# Mutating a minibinder against a pectinesterase inhibitor domain

The target is a pectinesterase inhibitor domain-containing protein from the IRL clade, and the sequence used may be just one domain of it.

Target sequence: MAASTYLSLLFTISIFFISHATLPTSNPKLYQNVCKQPGKTDFEQRCLTLIESYPPLTQINDRLTFCRSFVKMVAIEKTTKAQEYVKQMMNKYPSSQPIKECATEKYDTLVNELKAVLNEDPDLIDMDAKYAADALDECETVLAREKIVNVSSIYTLNNNMMLLADIVRITASNL

Starting binder sequence: MSLIEEFEREMEEALREGDVERARAIEKEFYRQAIKTLSPEEREEAWALLRRYRGQWRALRSR

The target's site is largely acidic. Its helices supply Thr109, Asn112, Glu113, Asp126, Met127, Lys130, Tyr131, Asp134 and Glu138, and a loop supplies Glu120, Asp121, Asp123 and Leu124. The 63-residue minibinder meets it with its second and third helices. Throughout, residues numbered above 100 are the target's, and the rest are the binder's.

Every structure and outcome here is computed, with no measured affinity behind it. Each mutant is made from, and compared with, the baseline: the best design so far.

## Mutant 1

Could you assess whether K28R+R32K+R51M+R58K makes a better or a worse binder? A much worse one, by prediction.

On helix 2, Arg28 keeps the salt bridge to Glu120, while Lys32 keeps the one to Asp121 but only packs against Asp123. On helix 3, Met51 trades its salt bridge with Asp134 for packing on Tyr131, and Lys58 gives up Glu113 and merely grazes Thr109. Trp47 also lets go of Asp134. These losses may add up, but no single mutation can be blamed.

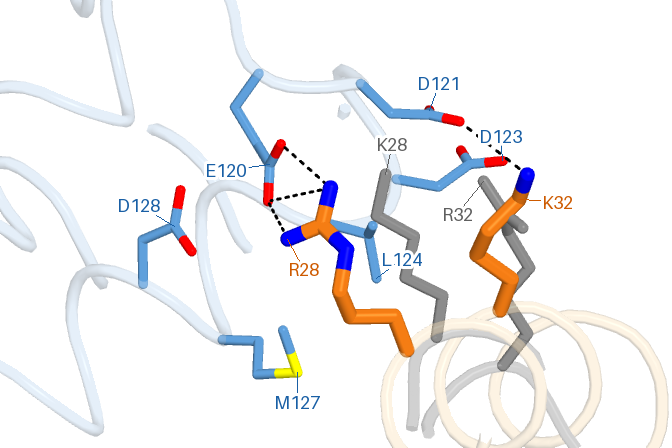
R32K and K28R near target Glu120, Asp121, Asp123 and Leu124, with old side chains gray, new ones orange and target residues blue. Throughout, dashed lines are the polar contacts of just the one model drawn; the text goes by what most predictions agree on, which may be fewer bonds.

## Mutant 2

Is K28I+Y31L+W47Y+R54F good or bad for predicted binding? Very bad.

The complex cannot be modelled reliably, so only the old contacts offer clues. Lys28 and Arg54 pair with Glu120 and Glu113, and Tyr31 hydrogen-bonds to Asp126, none of which their nonpolar replacements can do. Trp47, which lies across Met127, Lys130, Tyr131 and Asp134, also shrinks. Any of these changes could contribute.

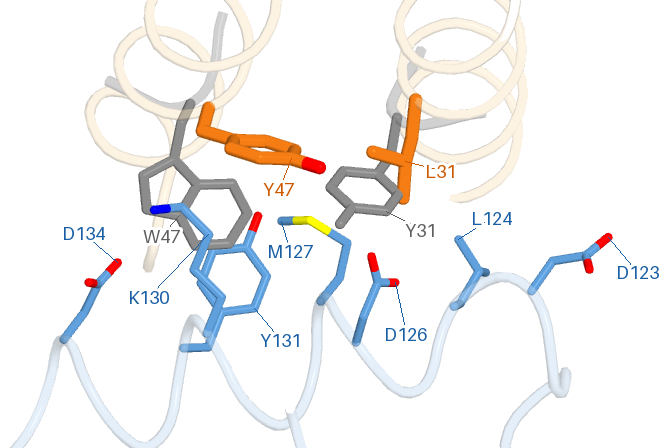
Y31L and W47Y beside target Leu124, Asp126, Met127, Lys130, Tyr131 and Asp134.

## Mutant 3

What verdict would you give I35K? Neutral; predicted binding is flat.

Ile35, on helix 2, has no lasting contact with the target. Lysine reaches Asp126 for a salt bridge and hydrogen-bonds to the backbone of Asp123. Meanwhile, Lys28 loses Glu120, and Trp47 stops packing on Met127 and Tyr131. Gains and losses may cancel, and the baseline stays.

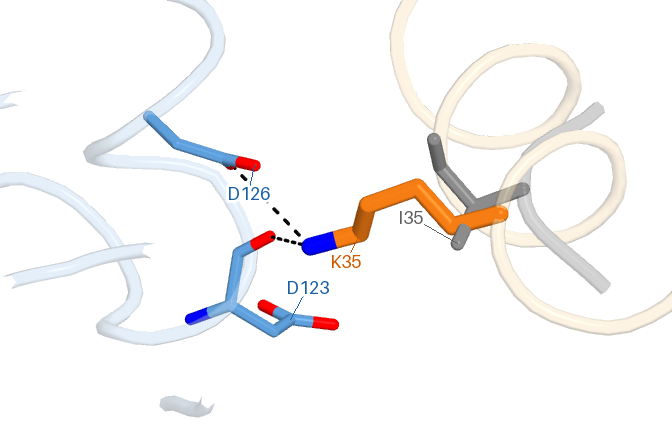
I35K beside target Asp123 and Asp126.

## Mutant 4

Does Y31S+R32K+L50F+R58K leave affinity intact? No, predicted affinity drops sharply.

No dependable binding position emerges. Serine is too small to reproduce the packing of Tyr31 on Leu124, Asp126 and Met127. Both lysines keep the charge of arginine with less reach, and Phe50 adds bulk where leucine only brushes Tyr131. Their effects cannot be separated here.

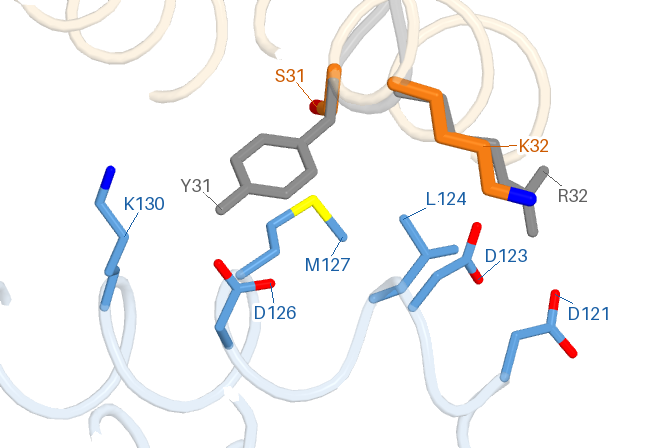
Y31S and R32K laid onto the baseline's pose, near target Asp121, Asp123, Leu124, Asp126 and Met127.

## Mutant 5

What does R58L do to affinity for the target? Nothing meaningful; the prediction holds steady.

Arg58, late in helix 3, forms a salt bridge with Glu113, whereas leucine makes no regular contact. That bridge appears dispensable, perhaps because Arg54 also pairs with Glu113, or because exposed ion pairs gain little over contact with water. The baseline keeps arginine.

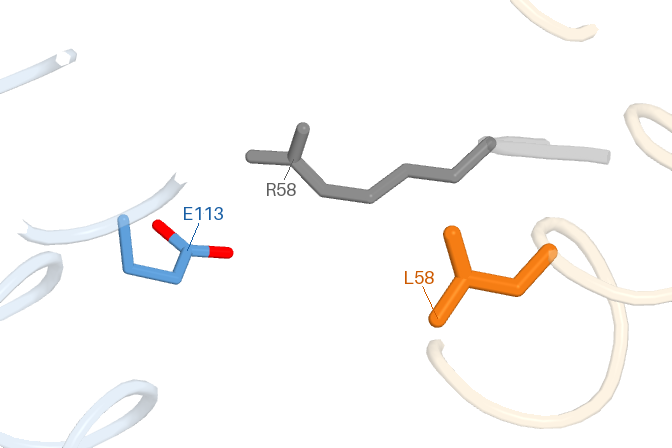
R58L beside target Glu113.

## Mutant 6

Would you expect L50F to make a better or a worse binder? The prediction is a far worse one.

Leucine and phenylalanine alike only skim Tyr131. One helical turn away, Trp47 loses its packing on Met127 and Asp134 and its hydrogen bond to Asp134. The bulkier ring may disturb how helix 3 sits, though the contacts do not clearly explain so large a drop. This mutation alone could account for mutant 4.

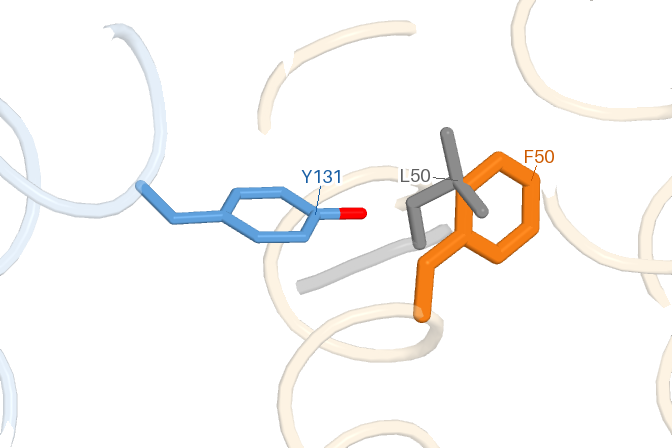
L50F beside target Tyr131.

## Mutant 7

Good or bad for predicted binding: R24T+R32K+R54T+R58I? Neither, so the baseline stands.

Thr24 gives up salt bridges to Glu120 and Asp128, and Lys32 gives up the one to Asp123 while keeping Asp121. Thr54 and Ile58 both abandon Glu113, although Thr54 packs on Tyr131 and hydrogen-bonds to it. Trp47 loses its packing on Asp134.

New contacts may compensate: Glu44 pairs with Lys130, and Arg51 reaches Glu138 and packs on Tyr131. None of the replaced arginines seems essential in this combination.

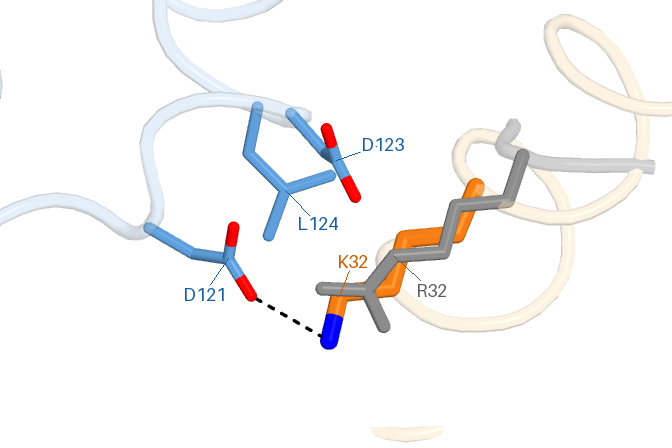
R32K beside target Asp121, Asp123 and Leu124.

## Mutant 8

How would you judge R24Y+E27K+L50I+R51M? Strongly unfavourable; predicted binding goes down.

The binder's placement becomes uncertain. In the baseline, Glu27 on helix 2 packs on Met127 and Tyr131 and hydrogen-bonds to the latter. Lysine reverses its charge and cannot accept that bond. Tyr24 and Met51 also remove charges that face acidic residues, and Ile50 reshapes a position already shown to be sensitive. The cause remains open.

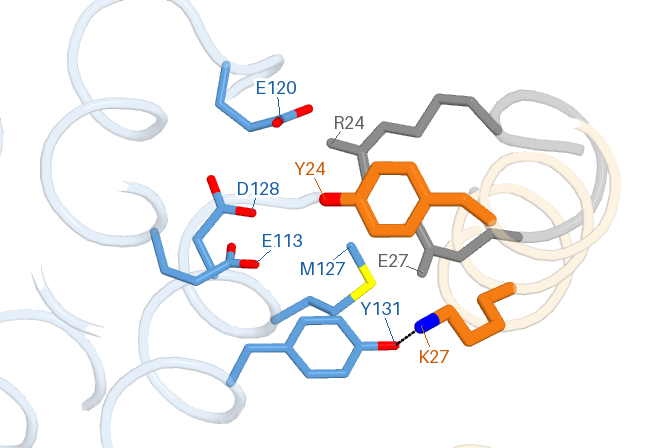
E27K and R24Y near target Glu120, Met127, Asp128 and Tyr131.

## Mutant 9

Does affinity survive Y31H+R32S+R54D+R58I? No, it is predicted to fall steeply.

The modelled arrangement is too doubtful to read. His31 is shorter than the tyrosine that bonds to Asp126, Ser32 cannot form salt bridges with Asp121 and Asp123, and Asp54 puts a negative charge where arginine faces Glu113. Ile58 is the least likely culprit, since mutant 7 tolerates it.

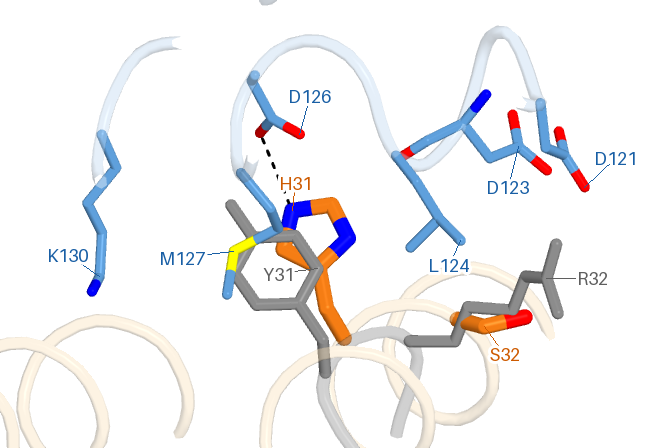
Y31H and R32S near target Asp121, Asp123, Leu124, Asp126 and Met127.

## Mutant 10

What does R54H do to predicted affinity? It raises it, and this mutant becomes the baseline.

Histidine keeps the packing on Tyr131 and replaces the salt bridge to Glu113 with a hydrogen bond. A compact, polar ring may fit between those residues better than a long, flexible arginine. Arg58 also gains packing and a hydrogen bond at Thr109.

Trp47 loses the same contacts with Met127 and Asp134 as in mutant 6, so those losses alone are unlikely to explain that earlier drop.

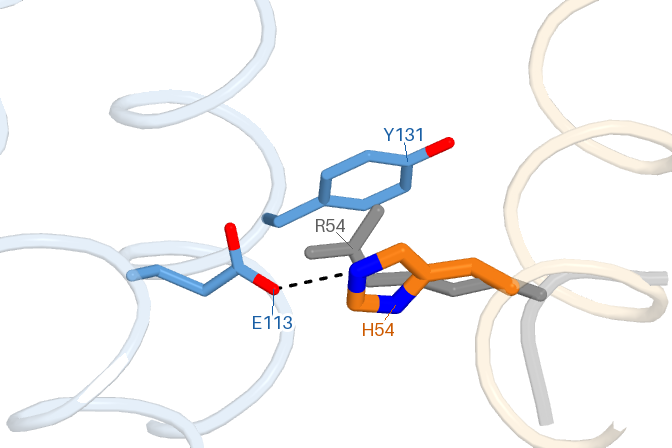
R54H beside target Glu113 and Tyr131.

## Mutant 11

Does E27D+Y31L+I35L+R51T make a better or a worse binder? A considerably worse one, as computed.

No trustworthy complex is found. Asp27 shortens the side chain that reaches Tyr131. Leu31 removes the hydrogen bonds that Tyr31 makes in this baseline to Asp126 and Lys130, and Thr51 cannot form a salt bridge with Asp134. Leu35 replaces a residue that hardly meets Asp126. The damage cannot be assigned to one mutation.

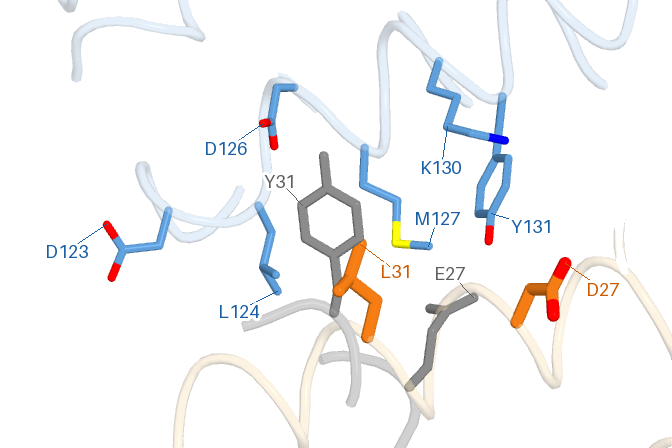
Y31L and E27D near target Leu124, Asp126, Met127, Lys130 and Tyr131.

## Mutant 12

Is R24N+Y31F+L50Y+R51Q good or bad for binding? Very bad, according to the prediction.

The binder has no well-defined position on the target. Asn24 and Gln51 remove the charges that pair with Glu120, Asp128 and Asp134, and Phe31 lacks the hydroxyl of tyrosine. Tyr50 introduces a ring where phenylalanine already fares poorly, which makes it one plausible cause among several.

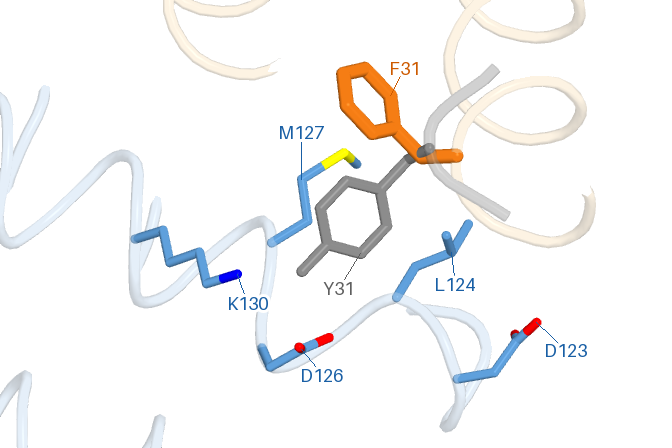
Y31F laid onto the baseline's pose, near target Leu124, Asp126, Met127 and Lys130.

## Mutant 13

What is your verdict on F7Y+K28V+I35K+R51E? Neutral; computed binding is about level, and the baseline is unchanged.

Position 7, on helix 1, stays out of contact. Val28 keeps the packing on Leu124 but loses Glu120, while Lys35 again engages Asp126 and the Asp123 backbone. Glu51 packs against Asp134 and Glu138 despite sharing their charge.

Elsewhere, Tyr31 exchanges packing on Leu124 for a hydrogen bond to the Met127 backbone, the Trp47 backbone bonds to Lys130, and packing of Arg32 on Asp123 and of Trp47 on Tyr131 disappears. The new bonds may offset the repulsion, but a positive charge at position 51 is evidently not obligatory.

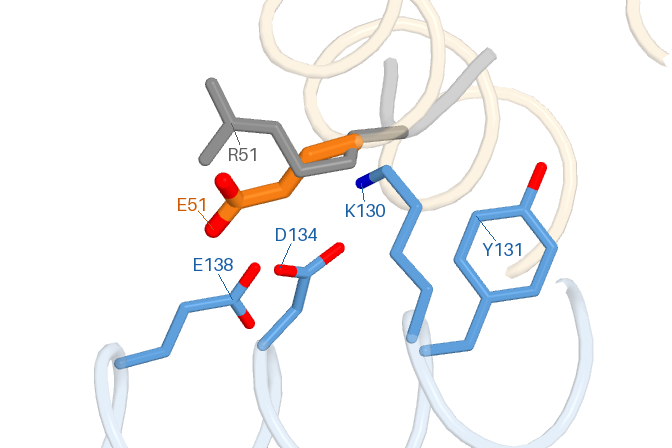
R51E near target Asp134 and Glu138.

## Mutant 14

Does L3R+R51K+G55K+R63Q leave predicted affinity unchanged? No, it increases, and all four mutations join the baseline.

Lys51 preserves the packing and salt bridge that arginine makes with Asp134. One turn along helix 3, Lys55 forms a salt bridge with Glu138 where glycine offers nothing. Lysine also generally favours a helix more than glycine does. Positions 3 and 63 remain out of contact, and Arg24 loses its bridge to Glu120. G55K is a plausible source of the gain, but it is not tested alone.

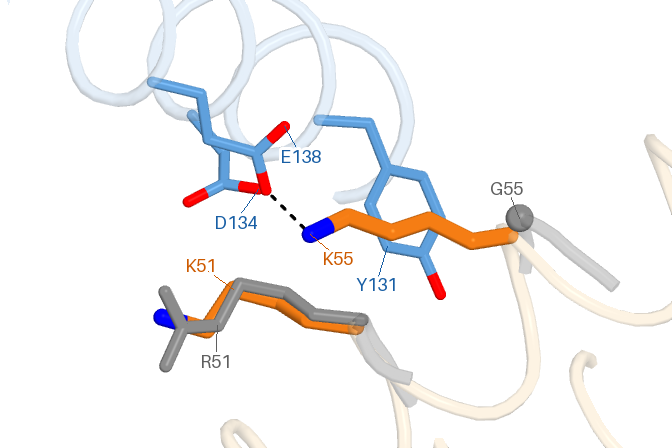
R51K and G55K near target Tyr131, Asp134 and Glu138.

## Mutant 15

What does E29A+A34S+L38F+K51R do to affinity? Nothing meaningful is predicted, and the baseline is retained.

Positions 29 and 34 on helix 2, and 38 in the following loop, have no persistent target contact before or after. Arg51 meets Asp134 just as lysine does, suggesting that R51K contributes little to the previous gain. Arg24 picks up salt bridges to Glu120 and Asp128, Arg58 picks up one to Glu105, and Arg32 stops packing on Asp123. Extra ion pairs need not mean a better design.

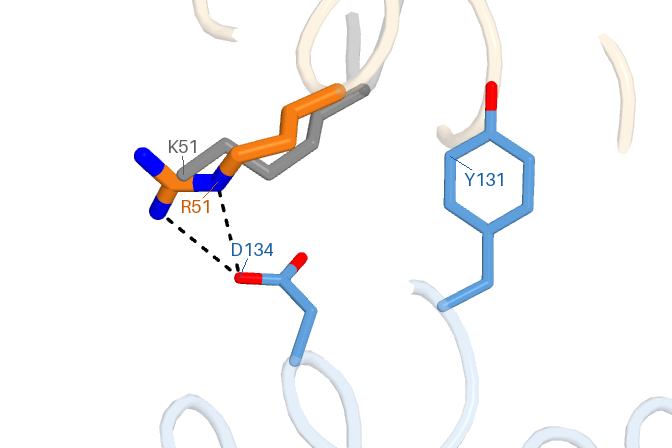
K51R beside target Tyr131 and Asp134.

## Mutant 16

Can you tell whether K28R+Y31A+R32E+R58K makes a better or a worse binder? It is predicted to be much worse.

The binder docks differently. Arg28 leaves Glu120 and Leu124 and scarcely reaches Lys130. Ala31 packs on Tyr131 instead of Leu124, Asp126 and Met127, and Glu32 loses hold of the loop. Lys58 moves from Thr109 and Glu113 to Asp126 and the Asp123 backbone. Removing the tyrosine while placing an acid opposite Asp121 and Asp123 plausibly dislodges helix 2.

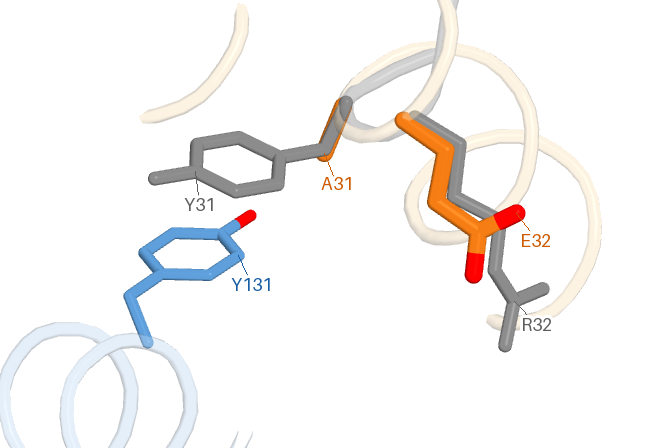
Y31A and R32E near target Tyr131, with the baseline binder laid onto the new pose.

## Mutant 17

Good or bad for predicted binding: Y31F? Very bad.

Phenylalanine packs on Leu124, Asp126 and Met127 just as tyrosine does, but without the hydroxyl it cannot hydrogen-bond to Asp126. Arg24 regains Glu120, which does not rescue the design. The hydroxyl therefore appears crucial, perhaps because it gives a partly covered carboxylate a partner. This fits the large drop in every mutant that replaces Tyr31.

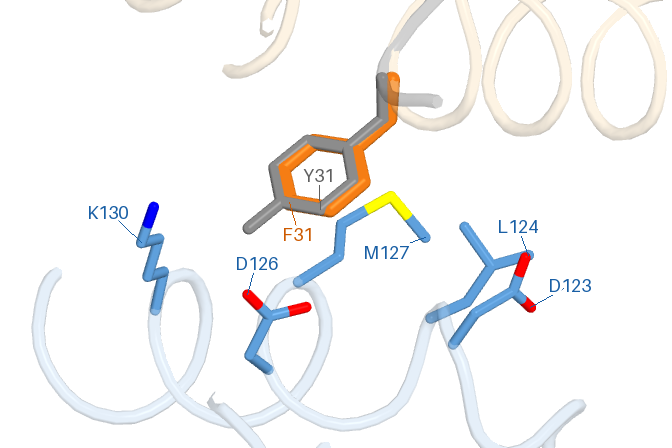
Y31F near target Leu124, Asp126, Met127 and Lys130.

## What this target wants

The best design is mutant 14, which carries L3R+R51K+R54H+G55K+R63Q. It is predicted to bind far better than the starting design, and its interface is modelled with confidence.

Final binder sequence: MSRIEEFEREMEEALREGDVERARAIEKEFYRQAIKTLSPEEREEAWALLKRYHKQWRALRSQ

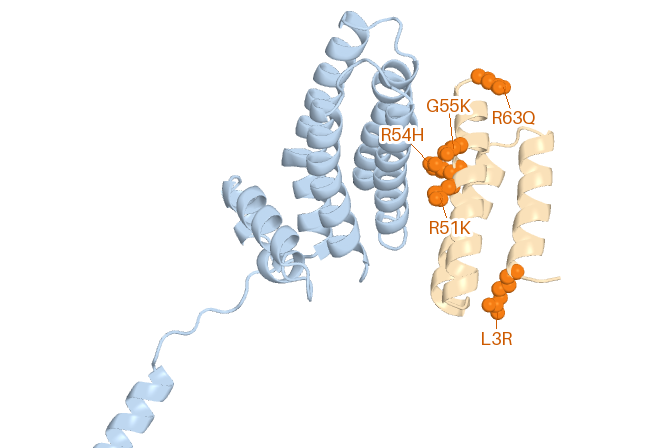
The final complex, with the target pale blue, the binder pale orange and side chains that differ from the start as orange spheres.

On helix 2, the predictions most clearly favour Tyr31, with its ring against Leu124 and Met127 and its hydroxyl bonded to Asp126. Around it, Glu27 bonds to Tyr131, Lys28 pairs with Glu120, and Arg32 pairs with Asp121 and Asp123. Valine at 28 and lysine at 32 are tolerated in some combinations.

On helix 3, they favour histidine at 54 between Glu113 and Tyr131, and leucine at 50. The best design also has Lys55 facing Glu138, lysine (or comparably arginine) at 51 facing Asp134, and Trp47 packed on Lys130 and Tyr131. Glu27 and Trp47 are sensible to keep, although neither is tested alone. Positions 24 and 58 appear more forgiving.

The predictions argue against replacing Tyr31, even with phenylalanine, and against an aromatic ring at 50. Less firmly, they discourage acids at 32 and 54. Although the site is acidic, they favour particular, well-fitted polar contacts over simply adding salt bridges.